Q: The target is a bacterial HicB family antitoxin from a type II toxin-antitoxin system.

Target sequence: MMGLFFTIETEEEADGRWIAEVMEIPGALVYGSTSEDAVAKVQALALRVVAERLECGEESPELISVSFKAA

Starting antibody Fv, with heavy (HC) and light (LC) chains each numbered sequentially: VH: EVQLVQSGAEVKKPGESLKISCKGSGYNFITSNIGWVRQMPGKGLEWMGIIYIFDSDTRYSPSFQGQVTISADKSITTAYLQWSSLKASDTAMYYCARSPLVGNLGGFDLWGQGTLVTVSS VL: DIVMTQTPLSSPVTLGQPASISCRSSQSLLYFQGKQLLSWLQQRPGQPPRLLIYEASKRFSGVPDRFSGSGAGTDFTLKISRVEAEDVGVYYCMQSLQYPITFGGGTKVEIK

Predicted starting complex, target first:
């Protein structure tokens, strides 16, 4: 019944790289060569963070879903 | 035990190169970032830059851009701060600090013991 | 760059009495979902800094409850309810909203 909802913001940097950030996790920011690449990478990072939270008891054991939406 | 252990004190001459290390232990290295902070003798704290361990990307303070190189080796959970040519003005204490993603802190929750770098003729 | 201004520069305090340290930022430190990205650090003599308070008001694990943080936006306060001898050191505020990460100039707490 419990779900986590993550908001992804993206931005193209002056050097042509894309950044993607999960807003609910300060510091979860990844660069990619395209916006799609950056989004995929930051989603992977966020899922690793959630897995670690579950293992160390900082996330509800009743967690059932993790969802990502574009800002 | 969760800790950051830095390499030992250094005494160098101007123009020499140096690479100091910061080894993280007891936590998941890739779900955190490592910042470097300088403290000149008798002075406050200055942020030098940060490495995003997950993708190895770095961000530098404008004051240190081009002056140092920050890097990491994920396989040995170690971050590095490097100078190609030291100056006497680089004499300072250098700290590494962890910015964890799991705790949702947005700050530095774990600090190394510091590496004293002395550069003198 | 976000400028962090701390007052006072020095805070001599009688043992057992309270201390209050102010930190002001040149811009709001408000982040997503109401988080205030302001931290307080303590540096005891000869030691590395350690985290006391994060998100303006949240006490880090292992930090005594005599330390409390408050504030929002651009105006923040660290309070020590009853200063003990082990509280001697320099206290820094730190913003982590924007790079470069910046610190206040520090407040030296000492026993008079």
């Amino acid at each position: 019944m419990m779900g986590l909802f993550f908001t992804i913001e993206t931005e193209e940097e002056a050097d042509g790289r894309w950044i993607a950030e999960v807003m609910e996790i300060p510091g979860a920011l990844v660069y990619g060569s395209t916006s799609e690449d950056a989004v995929a990478k930051v989603q992977a990072l966020a899922l690793r963070v959630v897995a670690e939270r579950l293992e160390c008891g900082e996330e509800s054991p009743e967690l059932i879903s993790v969802s990502f939406k574009a800002a | 035990e969760v800790q950051l252990v830095q390499s030992g004190a250094e005494v160098k001459k101007p123009g020499e190169s140096l690479k100091i290390s910061c080894k993280g232990s007891g936590y998941n290295f890739i779900t955190s970032n490592i910042g470097w902070v300088r403290q000149m003798p008798g002075k406050g704290l200055e942020w030098m830059g940060i490495i995003y361990i997950f993708d190895s990307d770095t961000r530098y303070s404008p004051s240190f851009q081009g002056q140092v190189t920050i890097s990491a080796d994920k396989s040995i959970t170690t971050a590095y701060l490097q100078w190609s040519s030291l100056k006497a003005s680089d004499t300072a204490m250098y700290y590494c600090a962890r910015s964890p993603l799991v705790g949702n802190l947005g700050g530095f929750d774990l600090w190394g013991q510091g590496t004293l770098v002395t550069v003198s003729s | 760059d976000i400028v962090m201004t701390q007052t006072p520069l020095s805070s001599p305090v009688t043992l057992g009495q309270p201390a209050s340290i102010s930190c002001r930022s040149s811009q709001s430190l408000l982040y997503f979902q109401g988080k205030q990205l302001l931290s307080w650090l303590q540096q005891r003599p000869g030691q590395p800094p350690r985290l006391l308070i994060y998100e303006a008001s949240k006490r880090f694990s292992g930090v005594p409850d005599r330390f409390s943080g408050s504030g929002a936006g651009t105006d923040f306060t660290l309070k020590i309810s009853r200063v003990e001898a082990e509280d001697v050191g320099v206290y820094y505020c730190m913003q982590s909203l924007q790079y470069p990460i910046t610190f206040g100039g520090g407040t030296k707490v000492e026993i008079k």

A: The structures and binding effects discussed here may be plausible, but all are computed rather than measured.

Q: What does HC T31K/Y52N/D55W do?

A: It comes out far behind the start in the prediction. Originally, HC T31 hydrogen-bonds to target E52, HC Y52 rests on target G27 and L29, and HC D55 bonds to the backbone of target Y31. The variant has no reliable pose, and no single edit can be blamed.

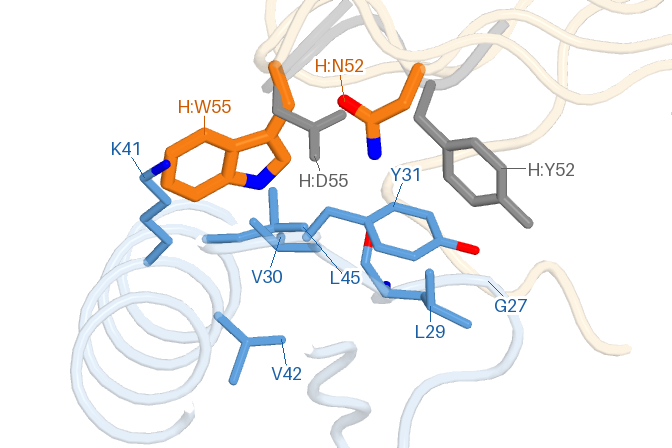
HC D55W/Y52N overlaid on the earlier pose near target G27, L29, V30 and Y31, with old side chains gray, new ones orange and target residues blue. Only one of the repeated predictions is pictured each time, with dashes for its possible hydrogen bonds; the text counts only contacts that most of the models share.

Q: And HC N104S, in CDR-H3?

A: This falls far behind the start. The asparagine only grazes target E24, I25, P26 and R53, and the serine variant cannot be placed with confidence. Such light contacts don't explain so large a drop.

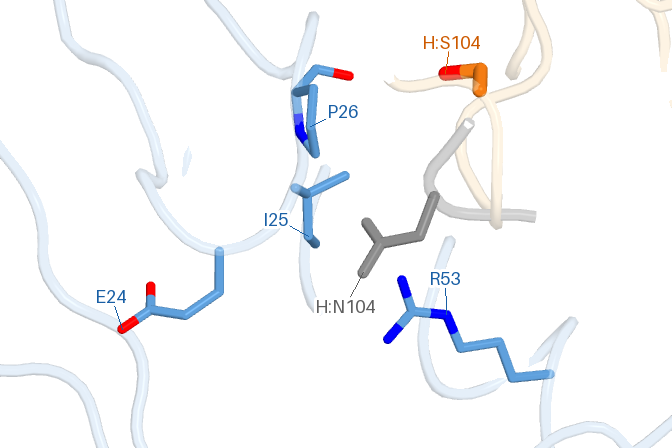
HC N104S overlaid on the earlier pose, beside target E24, I25, P26 and R53.

Q: How about HC Y52H with LC Y31G/F32S?

A: The prediction puts it behind the start. In CDR-L1, LC Y31 lies against target M23 and P26, and LC F32 against target T7, M23 and E24. Removing those rings probably costs buried surface, but the new pose is uncertain and the HC edit may contribute.

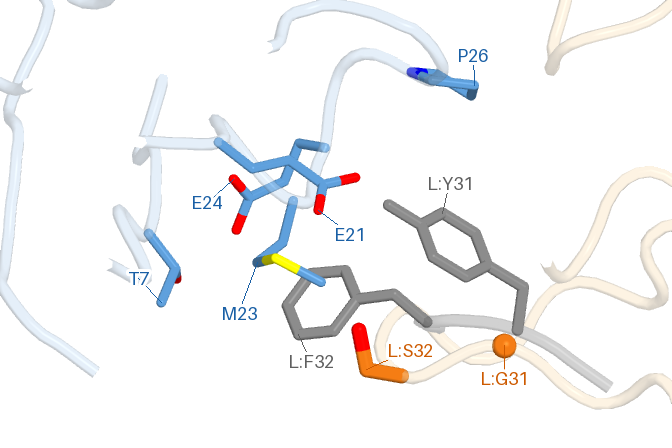
LC Y31G/F32S with target T7, E21, M23, E24 and P26.

Q: What about HC Y52F, in CDR-H2?

A: It comes out ahead and becomes the current lead. Without its hydroxyl, the ring keeps target L29 and gives up G27, while HC R59 gains a salt bridge to target E13. A less polar ring may suit the neighbouring leucine.

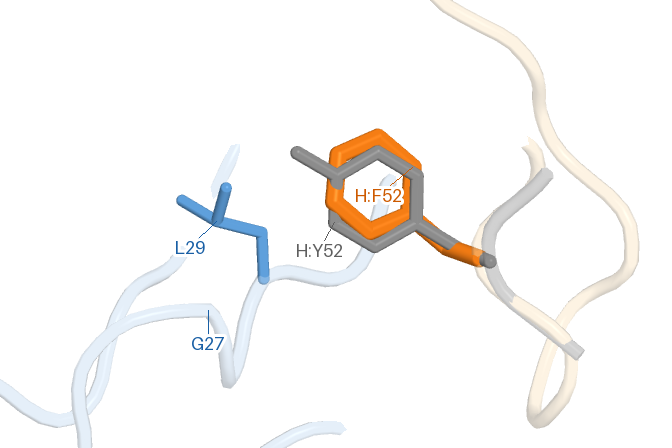
HC Y52F with target G27 and L29.

Q: What happens on adding HC D55K with LC Q33M/Y99E?

A: That lands far behind the current lead. Beforehand, HC D55 bonds to the target backbone, LC Q33 skims target E24, and LC Y99 leans on target L29. A charge reversal and a new charge beside leucine could both hurt, but no dependable pose emerges to check this.

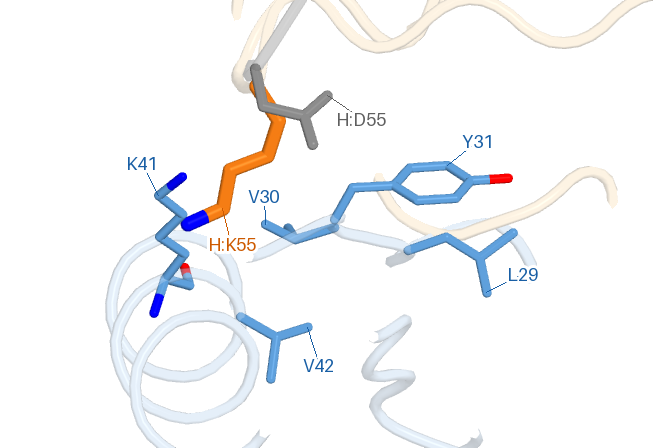
HC D55K overlaid on the earlier pose, near target V30, Y31 and K41.

Q: How does HC R59H fare?

A: It comes out behind. Histidine keeps the hydrogen bond to target Y31 but loses the salt bridge to target E13, plausibly because it is shorter than arginine and mostly uncharged.

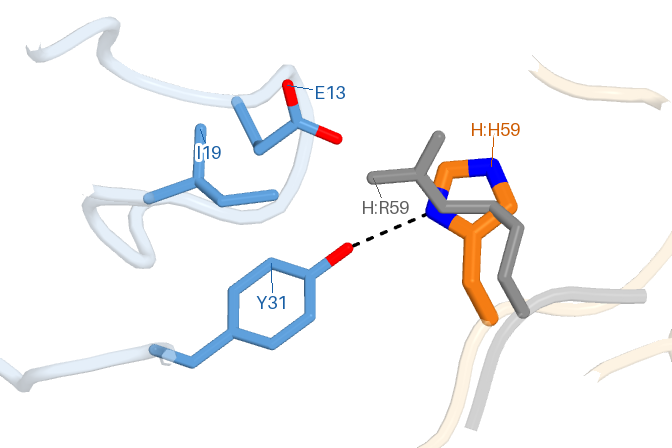
HC R59H with target E13, I19 and Y31.

Q: And nearby HC D57R?

A: The variant trails far behind. Packing on target Y31 survives, but the salt bridge to target R17 goes. HC R59 also loses target E13, and HC F54 loses target A44 and R48. A long, positive side chain facing target R17 may push the loop out of position.

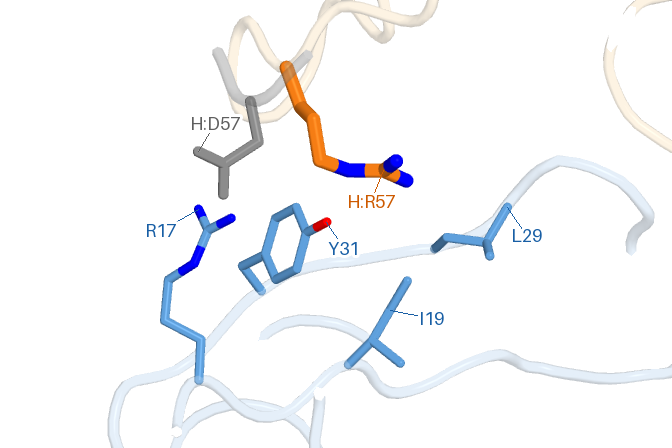
HC D57R with target R17, I19, L29 and Y31.

Q: What does HC D55I do?

A: It ends up far behind in the prediction. Aspartate sits against target V30 and hydrogen-bonds to the strand backbone at target Y31. An isoleucine side chain cannot make that bond, a likely cost, although the variant's pose is unresolved.

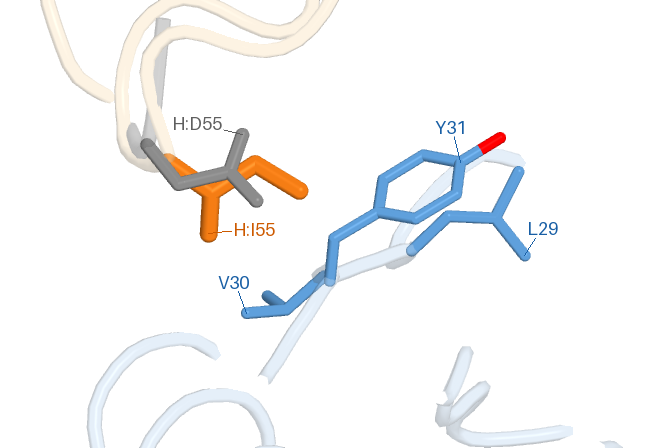
HC D55I overlaid on the earlier pose, beside target L29, V30 and Y31.

Q: What about HC D57G?

A: This comes out ahead and joins HC Y52F in the current lead. Glycine gives up the salt bridge to target R17 and hardly reaches target Y31, which HC F52 now packs against. Meanwhile, HC F54 loses target V30, and LC Y31 its bond to target E21. The bridge is evidently dispensable, and glycine may let the loop settle more comfortably.

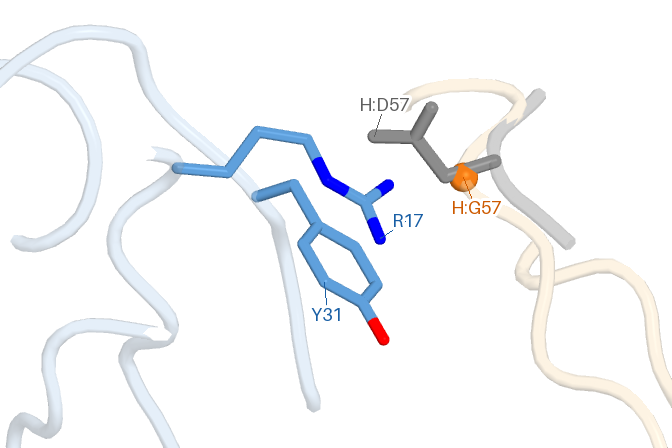
HC D57G with target R17 and Y31.

Q: And HC F54E, in the same loop?

A: The prediction places it far behind. Phenylalanine lies along the target helix at K41, A44, L45 and R48. Glutamate touches target V30 and L45 and forms a salt bridge with R48, but that apparently cannot replace the ring's broad nonpolar contact. HC I30 also loses target R48.

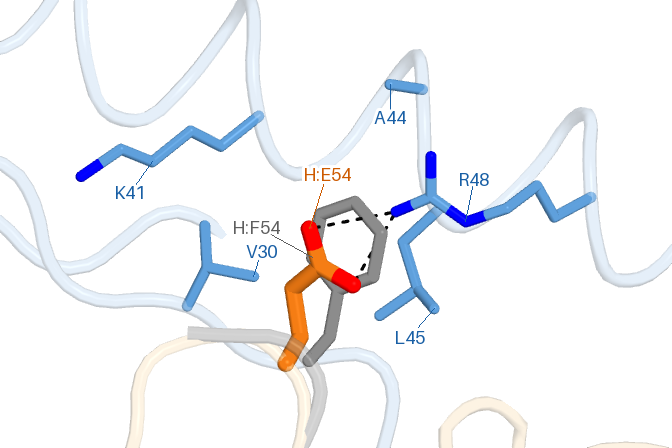
HC F54E with target V30, K41, A44, L45 and R48.

Q: How does HC G107A, in CDR-H3, compare?

A: It moves ahead and is carried forward. Neither residue steadily touches the target, so the effect looks indirect, perhaps from alanine stiffening the loop. The backbones of HC L101 and V102 gain hydrogen bonds to target R53, and HC N28 settles against target E52, though some packing on target V49 and P26 is lost.

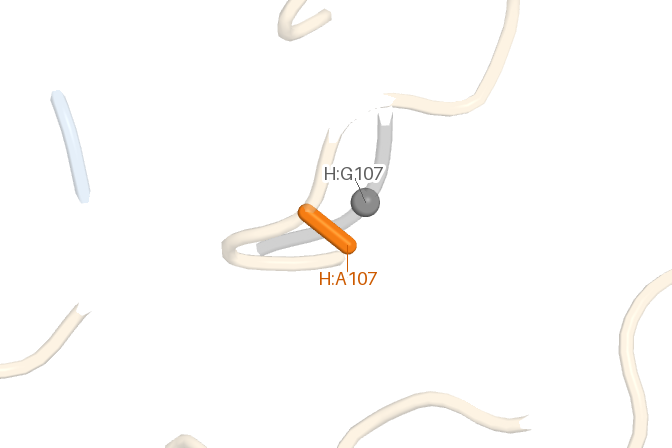
HC G107A, with no target residue close enough to draw.

Q: What does HC N104S do in this background?

A: It comes out about level, so the current lead stays. Asparagine here bonds to the backbone of target E24, whereas serine makes no lasting contact. The same edit fell far behind earlier, so its effect seems to depend on the surrounding sequence.

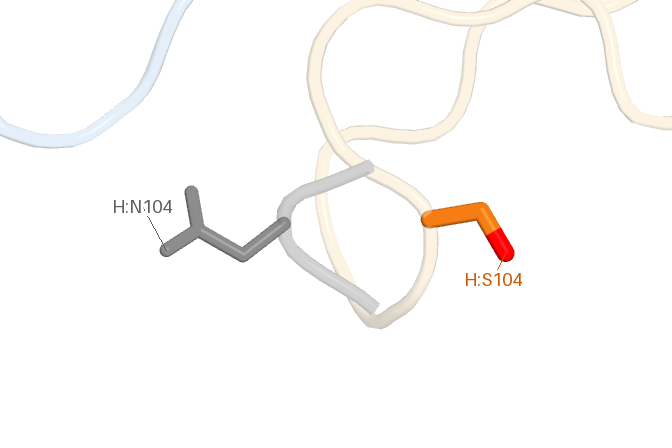
HC N104S, with the old binder overlaid on the new pose and no target residue near enough to draw.

Q: And HC S99M, at the base of that loop?

A: The prediction is essentially unchanged, and the edit is not kept. Neither side chain makes steady target contact, and HC L101 loses its backbone bond to target R53 at no evident cost.

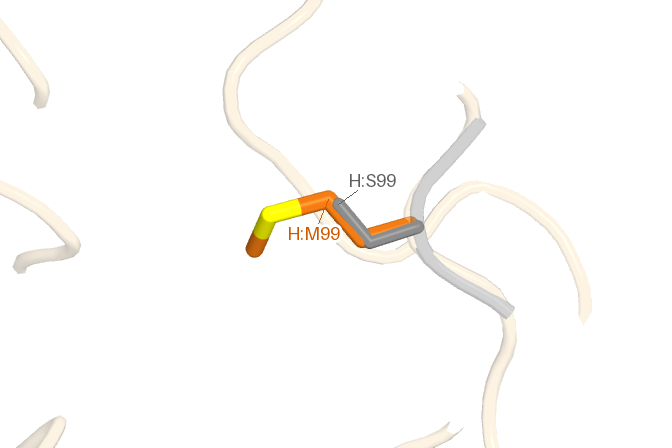
HC S99M, with no target residue within drawing range.

Q: What about HC F54H?

A: It falls behind the current lead. Of the helix residues that phenylalanine covers, histidine retains only target L45. As with glutamate, a more polar side chain seems a poorer match for this patch.

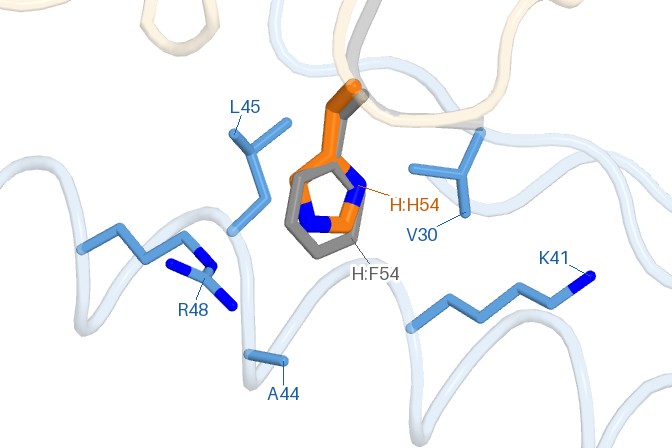
HC F54H with target K41, A44, L45 and R48.

Q: How does HC V102W, in CDR-H3, fare?

A: It comes out far behind. Valine fits against target E52 and R53. Tryptophan keeps the packing and backbone bond with R53 but loses E52, and HC L101 loses its bond to target R53. That bond seemed dispensable with HC S99M, so excess bulk against the helix is the likelier cause.

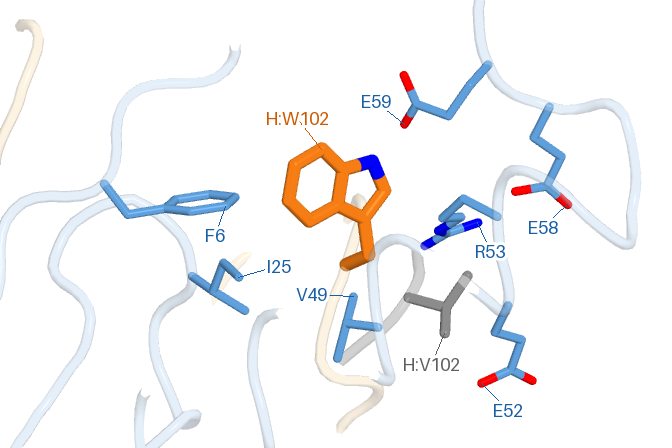
HC V102W with target I25, V49, E52 and R53.

Q: And HC N33Y with LC Q33R/Y99L?

A: This variant drops far behind. In the current lead, HC N33 bonds to the backbone of target G27, while LC Q33 brushes target E24 and LC Y99 brushes target G27 and L29. Tyrosine might disrupt the bond, but the pose is unreliable and the edits' effects cannot be separated.

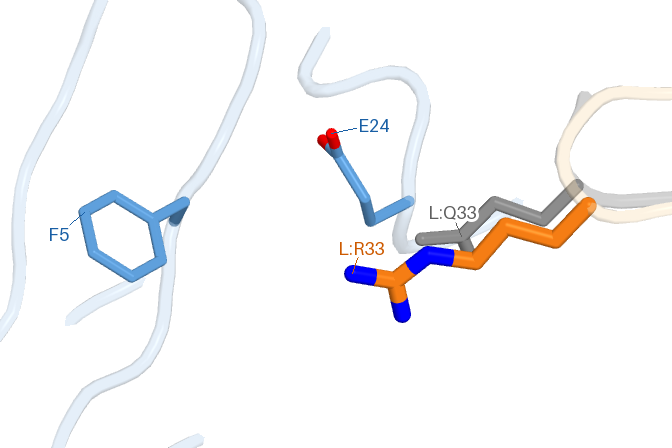
LC Q33R overlaid on the earlier pose, near target F5 and E24.

Q: What about HC G103S/N104S with LC L97V?

A: It comes out ahead and becomes the current lead. HC residue 104 trades its bond to the target E24 backbone for one to target R53. HC residue 103 loses a faint contact with target E58, and LC residue 97, in CDR-L3, has no steady contact before or after. LC L37 gains packing on target P26, while HC L101 loses its bond to target R53. The credit belongs to the combination.

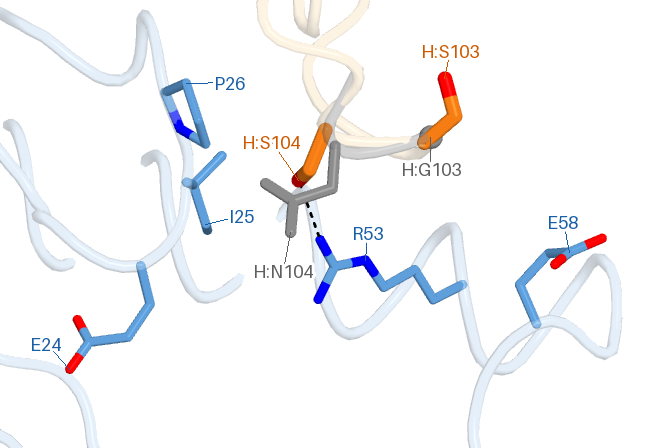
HC G103S/N104S with target E24, P26, R53 and E58.

Q: Which design is best overall?

A: The one carrying HC Y52F/D57G/G103S/N104S/G107A and LC L97V. It comes out far ahead of the start in the prediction, with a confidently modelled interface.

Its sequence: VH: EVQLVQSGAEVKKPGESLKISCKGSGYNFITSNIGWVRQMPGKGLEWMGIIFIFDSGTRYSPSFQGQVTISADKSITTAYLQWSSLKASDTAMYYCARSPLVSSLGAFDLWGQGTLVTVSS VL: DIVMTQTPLSSPVTLGQPASISCRSSQSLLYFQGKQLLSWLQQRPGQPPRLLIYEASKRFSGVPDRFSGSGAGTDFTLKISRVEAEDVGVYYCMQSVQYPITFGGGTKVEIK

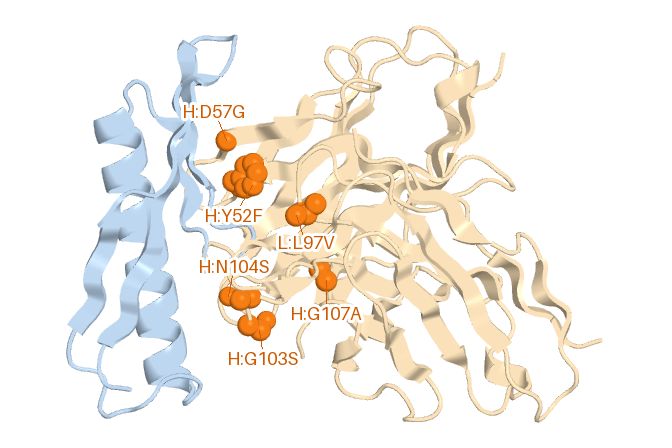
The whole final complex, with the target pale blue, the binder pale orange and side chains that differ from the start as orange spheres.

Q: What does this target want from a binder?

A: Along the target helix, the predictions favor nonpolar side chains: phenylalanine at HC 54 and compact valine at HC 102. HC L101, never varied, covers target L45 and V49, while HC N28 and T31 hydrogen-bond to target E52.

On the target strands, they favor phenylalanine at HC 52, aspartate at HC 55 for its bond to the backbone, glycine at HC 57, and arginine at HC 59 to reach target E13. The target loop from M23 to G27 meets aromatic LC Y31 and F32 and polar HC N33, though these were only changed in combinations. Alanine at HC 107 appears to help indirectly, and serine at HC 104 depends on context.

The predictions argue against polar replacements at HC 54, losing the aspartate at HC 55, arginine at HC 57, histidine at HC 59 and a bulky ring at HC 102.